The surface covered by this nanobody lies on a DUF306 domain-containing protein from Thermodesulfobacteriota. It is made of two short loops, the strands flanking them and the start of a nearby helix, and it mixes acidic and small polar side chains with a few hydrophobic ones. All structures and outcomes here were computed, not measured, with each mutation judged by how a predicted interface responded.

Target sequence: MKTLTLSALFTLILSTTSFAQRSTEPLDFRGIEWDTYYSAIPGMTKKYSKDEKIDVFKKDGDEMTIGNCKLDTLTYEGFNGRIYKANMTFSTCNASSVFNSFKQKYGECTDIEDSLDHYICTWEWKRIKLVFAIDSESSATEITYTQKMVEREYQTYLKEKRGAKKDQF

Starting nanobody: DVQLVESGGGLVQPGGSLRLSCAASESILRTSNLAWYRQGPGEQRELVAVIWTVGATRYADSVKGRFTISRDNAKNMVYLLMSNLRPEDTAVYYCNRSRTAPWGQGTQVTVSS

Modelled complex:
Amino acid sequence: MKTLTLSALFTLILSTTSFAQRSTEPLDFRGIEWDTYYSAIPGMTKKYSKDEKIDVFKKDGDEMTIGNCKLDTLTYEGFNGRIYKANMTFSTCNASSVFNSFKQKYGECTDIEDSLDHYICTWEWKRIKLVFAIDSESSATEITYTQKMVEREYQTYLKEKRGAKKDQF
Amino acid sequence: DVQLVESGGGLVQPGGSLRLSCAASESILRTSNLAWYRQGPGEQRELVAVIWTVGATRYADSVKGRFTISRDNAKNMVYLLMSNLRPEDTAVYYCNRSRTAPWGQGTQVTVSS
């Protein structure tokens, strides 16, 4: 019997009290609760800013795998330093295996967008959106967790910033 | 670099069928999306079918219902089954992982009476 398989099975069983049918929502990522300030997370290091509200982070010593796949990148975004997004890419592993593991954990996609150019599966909960995406121009698979409330705060800020600029004319 | 080799082309009458094959030297097919493209005389290369690593398939409108893409990972093969062929399907057919990956020689399909 393989230790990894038994650990995964026992972990699922041991979470029964907090595991209601609706509680499969990924309210944290690797023990990081969404909306946590980056300064409270050991090893969370700012790498650059996208704009005055959004910074991009990497976590020192982060586990660079998902399932049996080695990640090329794993980054986090913070709105005013509050972590609300995690993004992963990989290109050297069978995306089908990872995708099937997500489907086992979260069920069928809430939405599928596919075409000649893209295959995009979305799981959507009350607070979190998970996107699994592949495209024909890249050998990379991209996986993104987004906390929707903080993202809406950012979108509201952007709308207000555009309104303020209009008032200058 | 892994080479993809196309085969199975030929001359066929309208309404006929052909099965194209795309072979890989390694297990690259398990980790890559695979697509069939075609290029007619004096035309741009166009994407006609894709099989995603997750198993989903998609087709250009011009071939939908007539062409079927499939994958056999055990044999490292991707196929394009072409049915009810028309003169406008005449082209060199290529399989590739993306538009920017190295192209093979392709396989000629000619639909003519």

Residues are numbered sequentially along each chain, not by an antibody scheme. Every round mutated the parent sequence, meaning the best nanobody up to that point.

## Round 1: W52R

W52R replaced a CDR2 tryptophan that lay against target residues D117, H118, Y119, I134, D135 and S136. Predicted affinity was lower, and the variant could not be placed reliably on the target. Despite the aspartates nearby, a flexible, charged chain was probably a poor substitute for a broad ring.

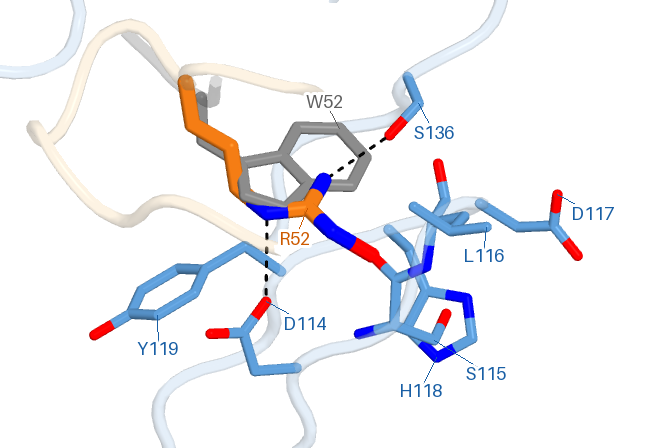
W52R near target D117, H118, Y119 and S136, with the old side chain in gray, the new one in orange and target residues in blue. Only one of the repeated predictions is pictured each time, with dashes for its possible hydrogen bonds; the text follows the consensus of the predictions, so the two can differ.

## Round 2: V54R

Also in CDR2, V54R changed a valine that touched the target's F99 and Y119. This was predicted to be damaging, and no dependable binding pose emerged. Arginine was likely too long, and perhaps too polar, for a spot against two aromatic rings.

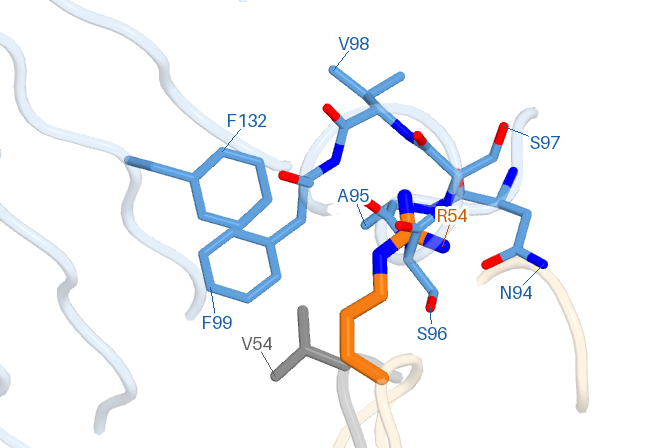
V54R, laid onto the parent's pose, near target S96, F99 and F132.

## Round 3: S32Y

The CDR1 serine changed by S32Y had no consistent contact with the target. The variant was a better predicted binder and became the parent sequence.

The tyrosine reached target S139. In CDR3, the nanobody's R99 and T100 gained hydrogen bonds to target E137, while its W52 lost contact with target D135. The larger side chain may have helped settle the neighbouring loops against the target.

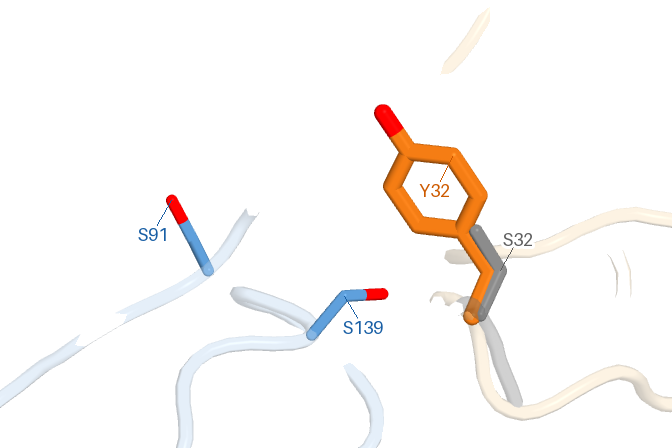
S32Y beside target S91 and S139.

## Round 4: W52Y

W52Y exchanged one aromatic for another, where the tryptophan now touched target L116 through Y119, I134 and S136. The modelled interface improved, and Y52 was carried forward alongside Y32.

The tyrosine still rested on target H118, Y119, I134 and S136, and added hydrogen bonds to the backbone of S115 and H118. The nanobody's N33 also gained hydrogen bonds to target D135, S136 and S139, though its S98 and T100 let go of target E137. A narrower ring with a polar tip seemed to allow a closer fit.

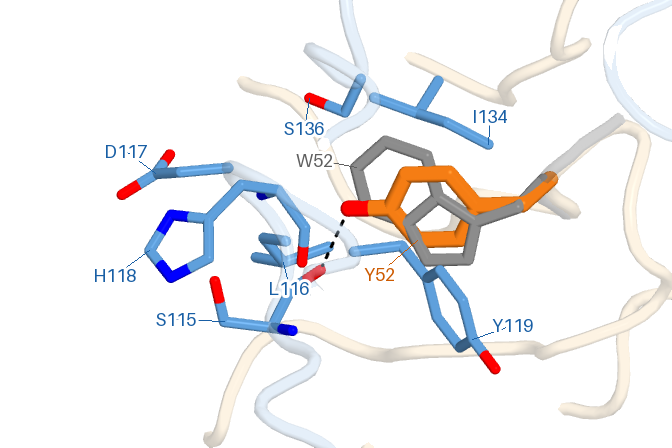
W52Y among target S115, H118, Y119, I134 and S136.

## Round 5: A56V

A56V enlarged a CDR2 alanine that sat against the target's Y119. Predicted affinity fell. Valine kept that contact, and the nanobody's V54 gained one with target S96, so no lost interaction explains the drop. The branched side chain may have nudged the loop out of position.

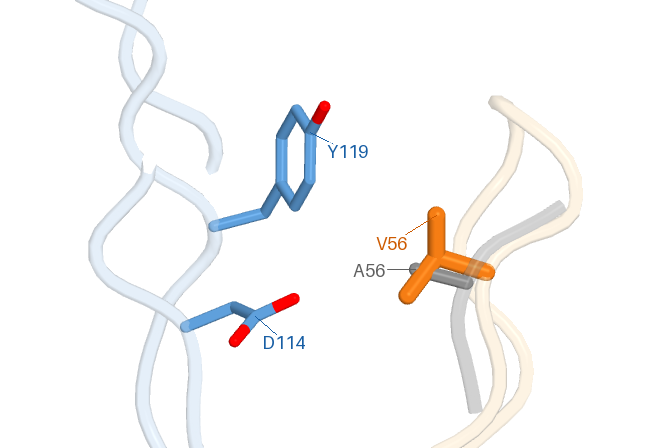
A56V next to target D114 and Y119.

## Round 6: T31N

In CDR1, T31N replaced a threonine touching target T92 and C93. The mutation was predicted to be tolerated but offered no clear gain, so the parent sequence stayed. Asparagine kept the C93 contact and hydrogen-bonded to the target backbone at N94, while the nanobody's S98 regained target E137. The new interactions may simply have balanced the loss of T92.

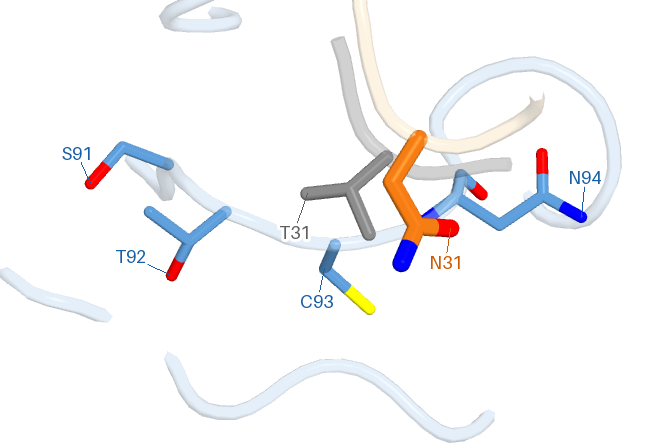
T31N alongside target T92, C93 and N94.

## Round 7: Y52H

Y52H put histidine in place of the tyrosine that bonded to the target backbone at S115 and H118 and lay on H118, Y119, I134 and S136. The result was a far poorer predicted binder with no trustworthy pose. The smaller, more polar ring probably could neither fill the site nor reach the same backbone groups.

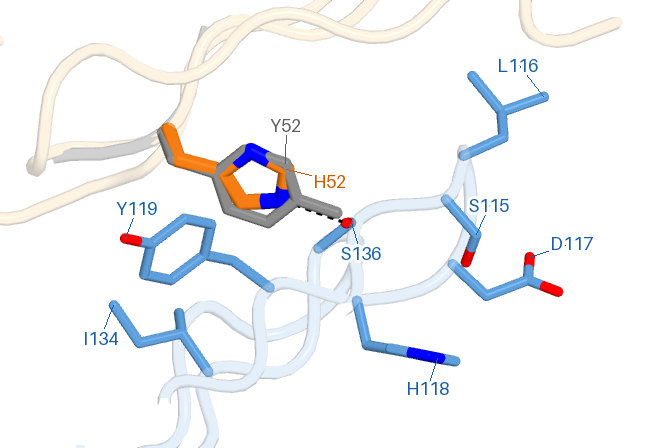
Y52H near target S115, H118, Y119 and I134.

## Round 8: Y32Q

Y32Q removed the CDR1 ring that rested on target S139. Predicted affinity was essentially unchanged, and the parent kept Y32. Glutamine only grazed target S91, S138 and S139. Because it did about as well as tyrosine, the earlier gain over serine may have come from a longer side chain more than from an aromatic one.

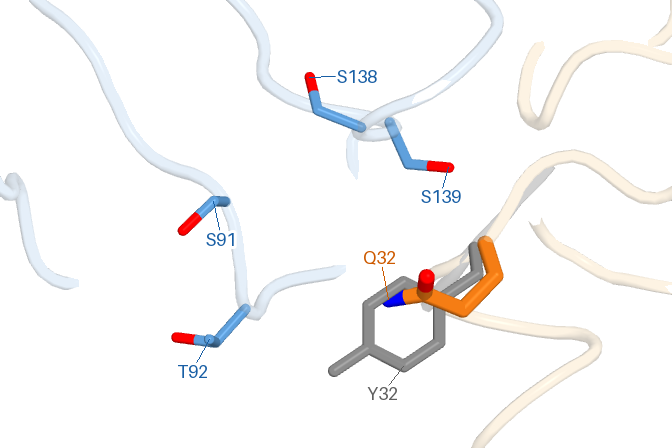
Y32Q near target S91, S138 and S139.

## Round 9: V54L

V54L added one carbon to a valine now nestled against target F99, Y119 and I134. The modelled interface deteriorated sharply.

Leucine kept all three partners and added target S96, but the nanobody's V50 lost target L116, and its R99 no longer packed against target E137. With arginine also unfavourable here, space appeared to be limited: even a hydrophobic extension could lever other contacts apart.

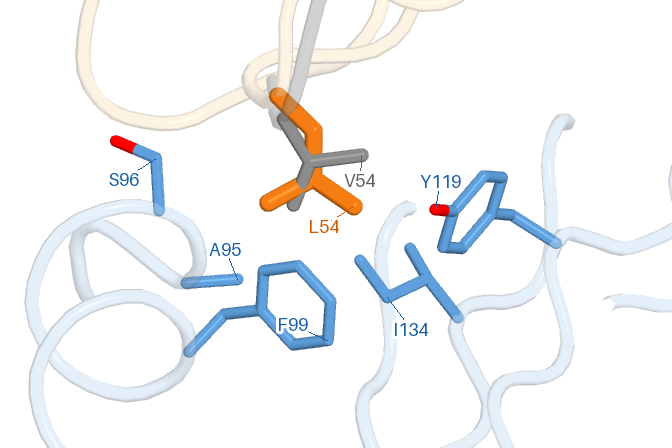
V54L against target S96, F99, Y119 and I134.

## Round 10: N33S

N33S shortened a CDR1 asparagine that hydrogen-bonded to the target backbone at D135 and S136, and to S139 as well. This was predicted to be highly damaging, and the binding pose became uncertain. Serine can form hydrogen bonds too, but it probably lacked the reach and the two-ended amide needed to bridge these partners.

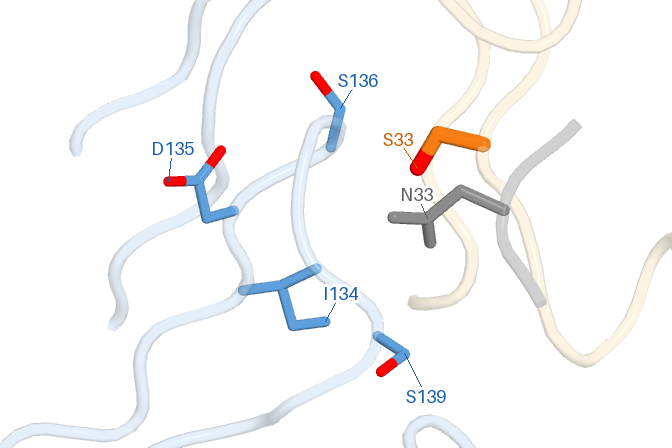
N33S beside target D135, S136 and S139.

## Round 11: R58K

R58K swapped positive residues in CDR2. The arginine formed a salt bridge with target D114, bonded to that residue's backbone and lay along D114, S115 and L116. Predicted affinity was much higher, and K58 joined Y32 and Y52 in the parent sequence.

Lysine kept the salt bridge and the packing but not the backbone bond, and the nanobody's S98 picked up target E137. These small differences do not account for so large a gain, although the slimmer side chain may have fitted the loop more easily.

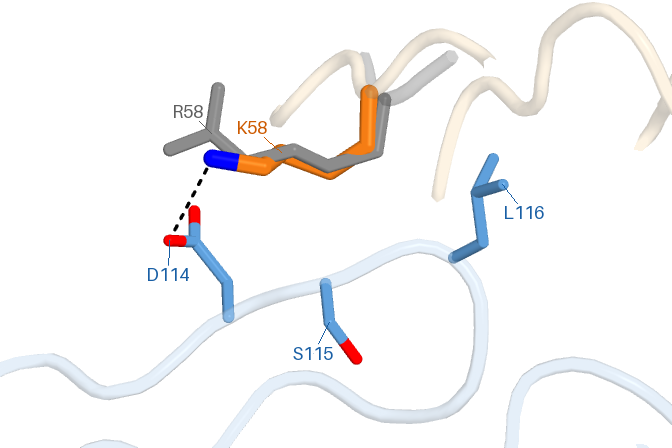
R58K with target D114, S115 and L116.

## Round 12: R99N

The CDR3 arginine replaced in R99N lay against target E137 and hydrogen-bonded to it through its own backbone. The variant was a poorer predicted binder. Asparagine only brushed E137, suggesting that arginine's length, and possibly its charge, had helped hold CDR3 near the glutamate.

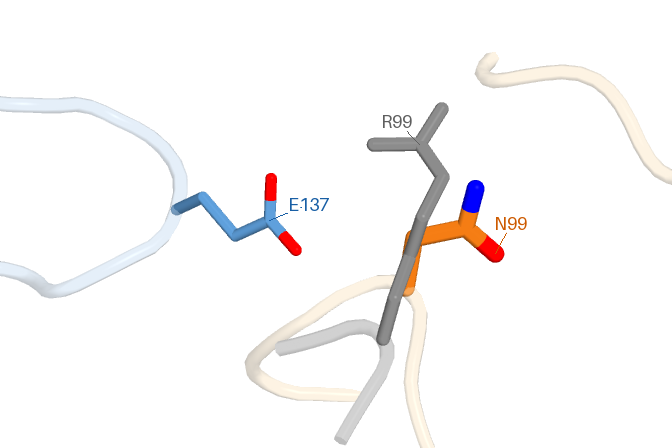
R99N next to target E137.

## Round 13: Y52W

Y52W restored the original tryptophan in the lysine-bearing parent, where tyrosine still bonded to the target backbone at S115 and H118. Predicted affinity dropped steeply.

Tryptophan touched more target residues, adding D117 and D135, but made neither hydrogen bond. The nanobody's N33 lost its bond to target S136 and its packing on S139, and its V54 lost target I134. The bulkier ring seemed to hold its neighbours away from the surface.

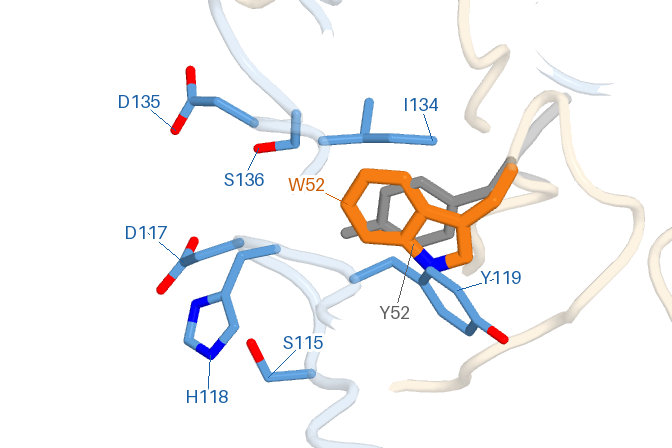
Y52W among target D117, H118, Y119, I134, D135 and S136.

## Round 14: Y52F

Y52F removed only the hydroxyl, the group linking this tyrosine to the target backbone at S115 and H118. The modelled interface deteriorated, though less than with tryptophan. Phenylalanine preserved the packing on target H118, Y119, I134 and S136, so the missing hydrogen bonds were the likely cost.

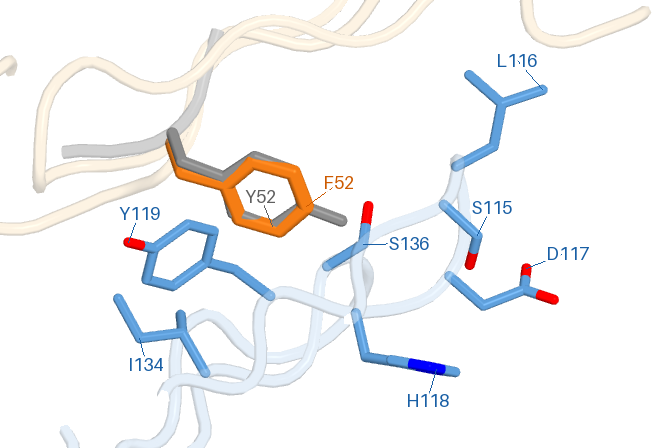
Y52F near target S115, H118, Y119, I134 and S136.

## Round 15: Y59M

Y59M altered a CDR2 tyrosine that only skimmed target L116. Predicted affinity hardly moved, and the parent sequence was retained. Methionine made the same glancing contact, as might be expected at the rim of an interface.

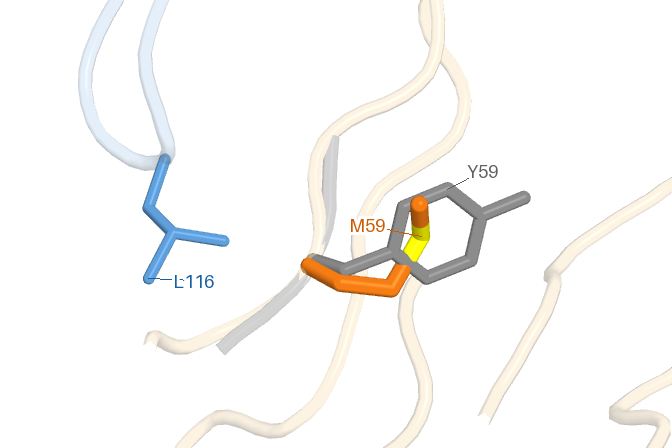
Y59M near target L116.

## Round 16: Y52S

Y52S kept a hydroxyl but removed the ring that lay against target H118, Y119, I134 and S136. The variant was a much poorer predicted binder and had no reliable pose. The ring was probably needed both to fill the site and to carry the hydroxyl out to the target backbone.

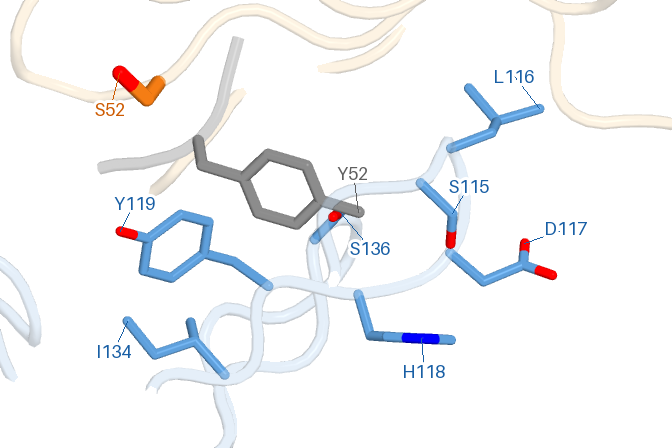
Y52S near target S115, H118, Y119 and I134.

## What this target wants

The best design carried S32Y+W52Y+R58K. It was a far better predicted binder than the starting nanobody, and its interface was modelled with confidence.

Final nanobody: DVQLVESGGGLVQPGGSLRLSCAASESILRTYNLAWYRQGPGEQRELVAVIYTVGATKYADSVKGRFTISRDNAKNMVYLLMSNLRPEDTAVYYCNRSRTAPWGQGTQVTVSS

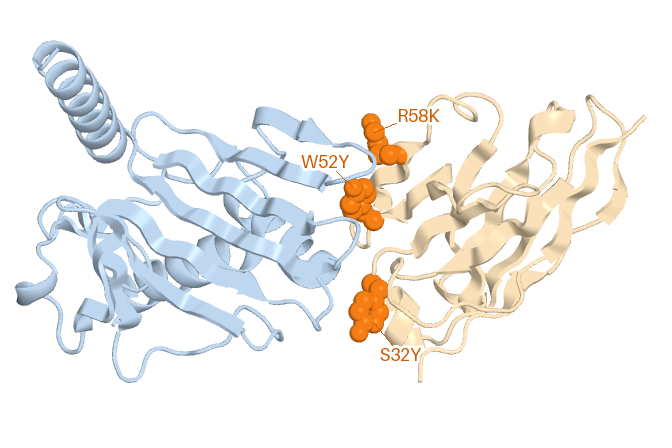
The whole final complex, with the target in pale blue, the nanobody in pale orange and the side chains that differ from the start as orange spheres.

The predictions favored an interface centred on nanobody position 52. Tyrosine did best there, with its ring against target H118, Y119, I134 and S136 and its hydroxyl reaching the backbone. Beside it, they favored compact hydrophobic residues: valine at 54 against target F99, Y119 and I134, and alanine at 56 against Y119.

Around that core, the preferred nanobody residues were asparagine at 33 for bonds to target D135, S136 and S139, lysine at 58 for the salt bridge to D114, and arginine at 99 beside E137. The nanobody's L47 and V50 covered target L116 but were never varied. Its positions 31 and 59 each accepted the one substitution tried, and 32 did about equally well with tyrosine or glutamine.

The predictions argued against adding bulk at 54 or 56, shortening 33 or 99, and losing either the ring or the hydroxyl at 52. Larger residues such as W52 and L54 touched more of the target, yet gave poorer predicted binders, apparently by disturbing the contacts around them.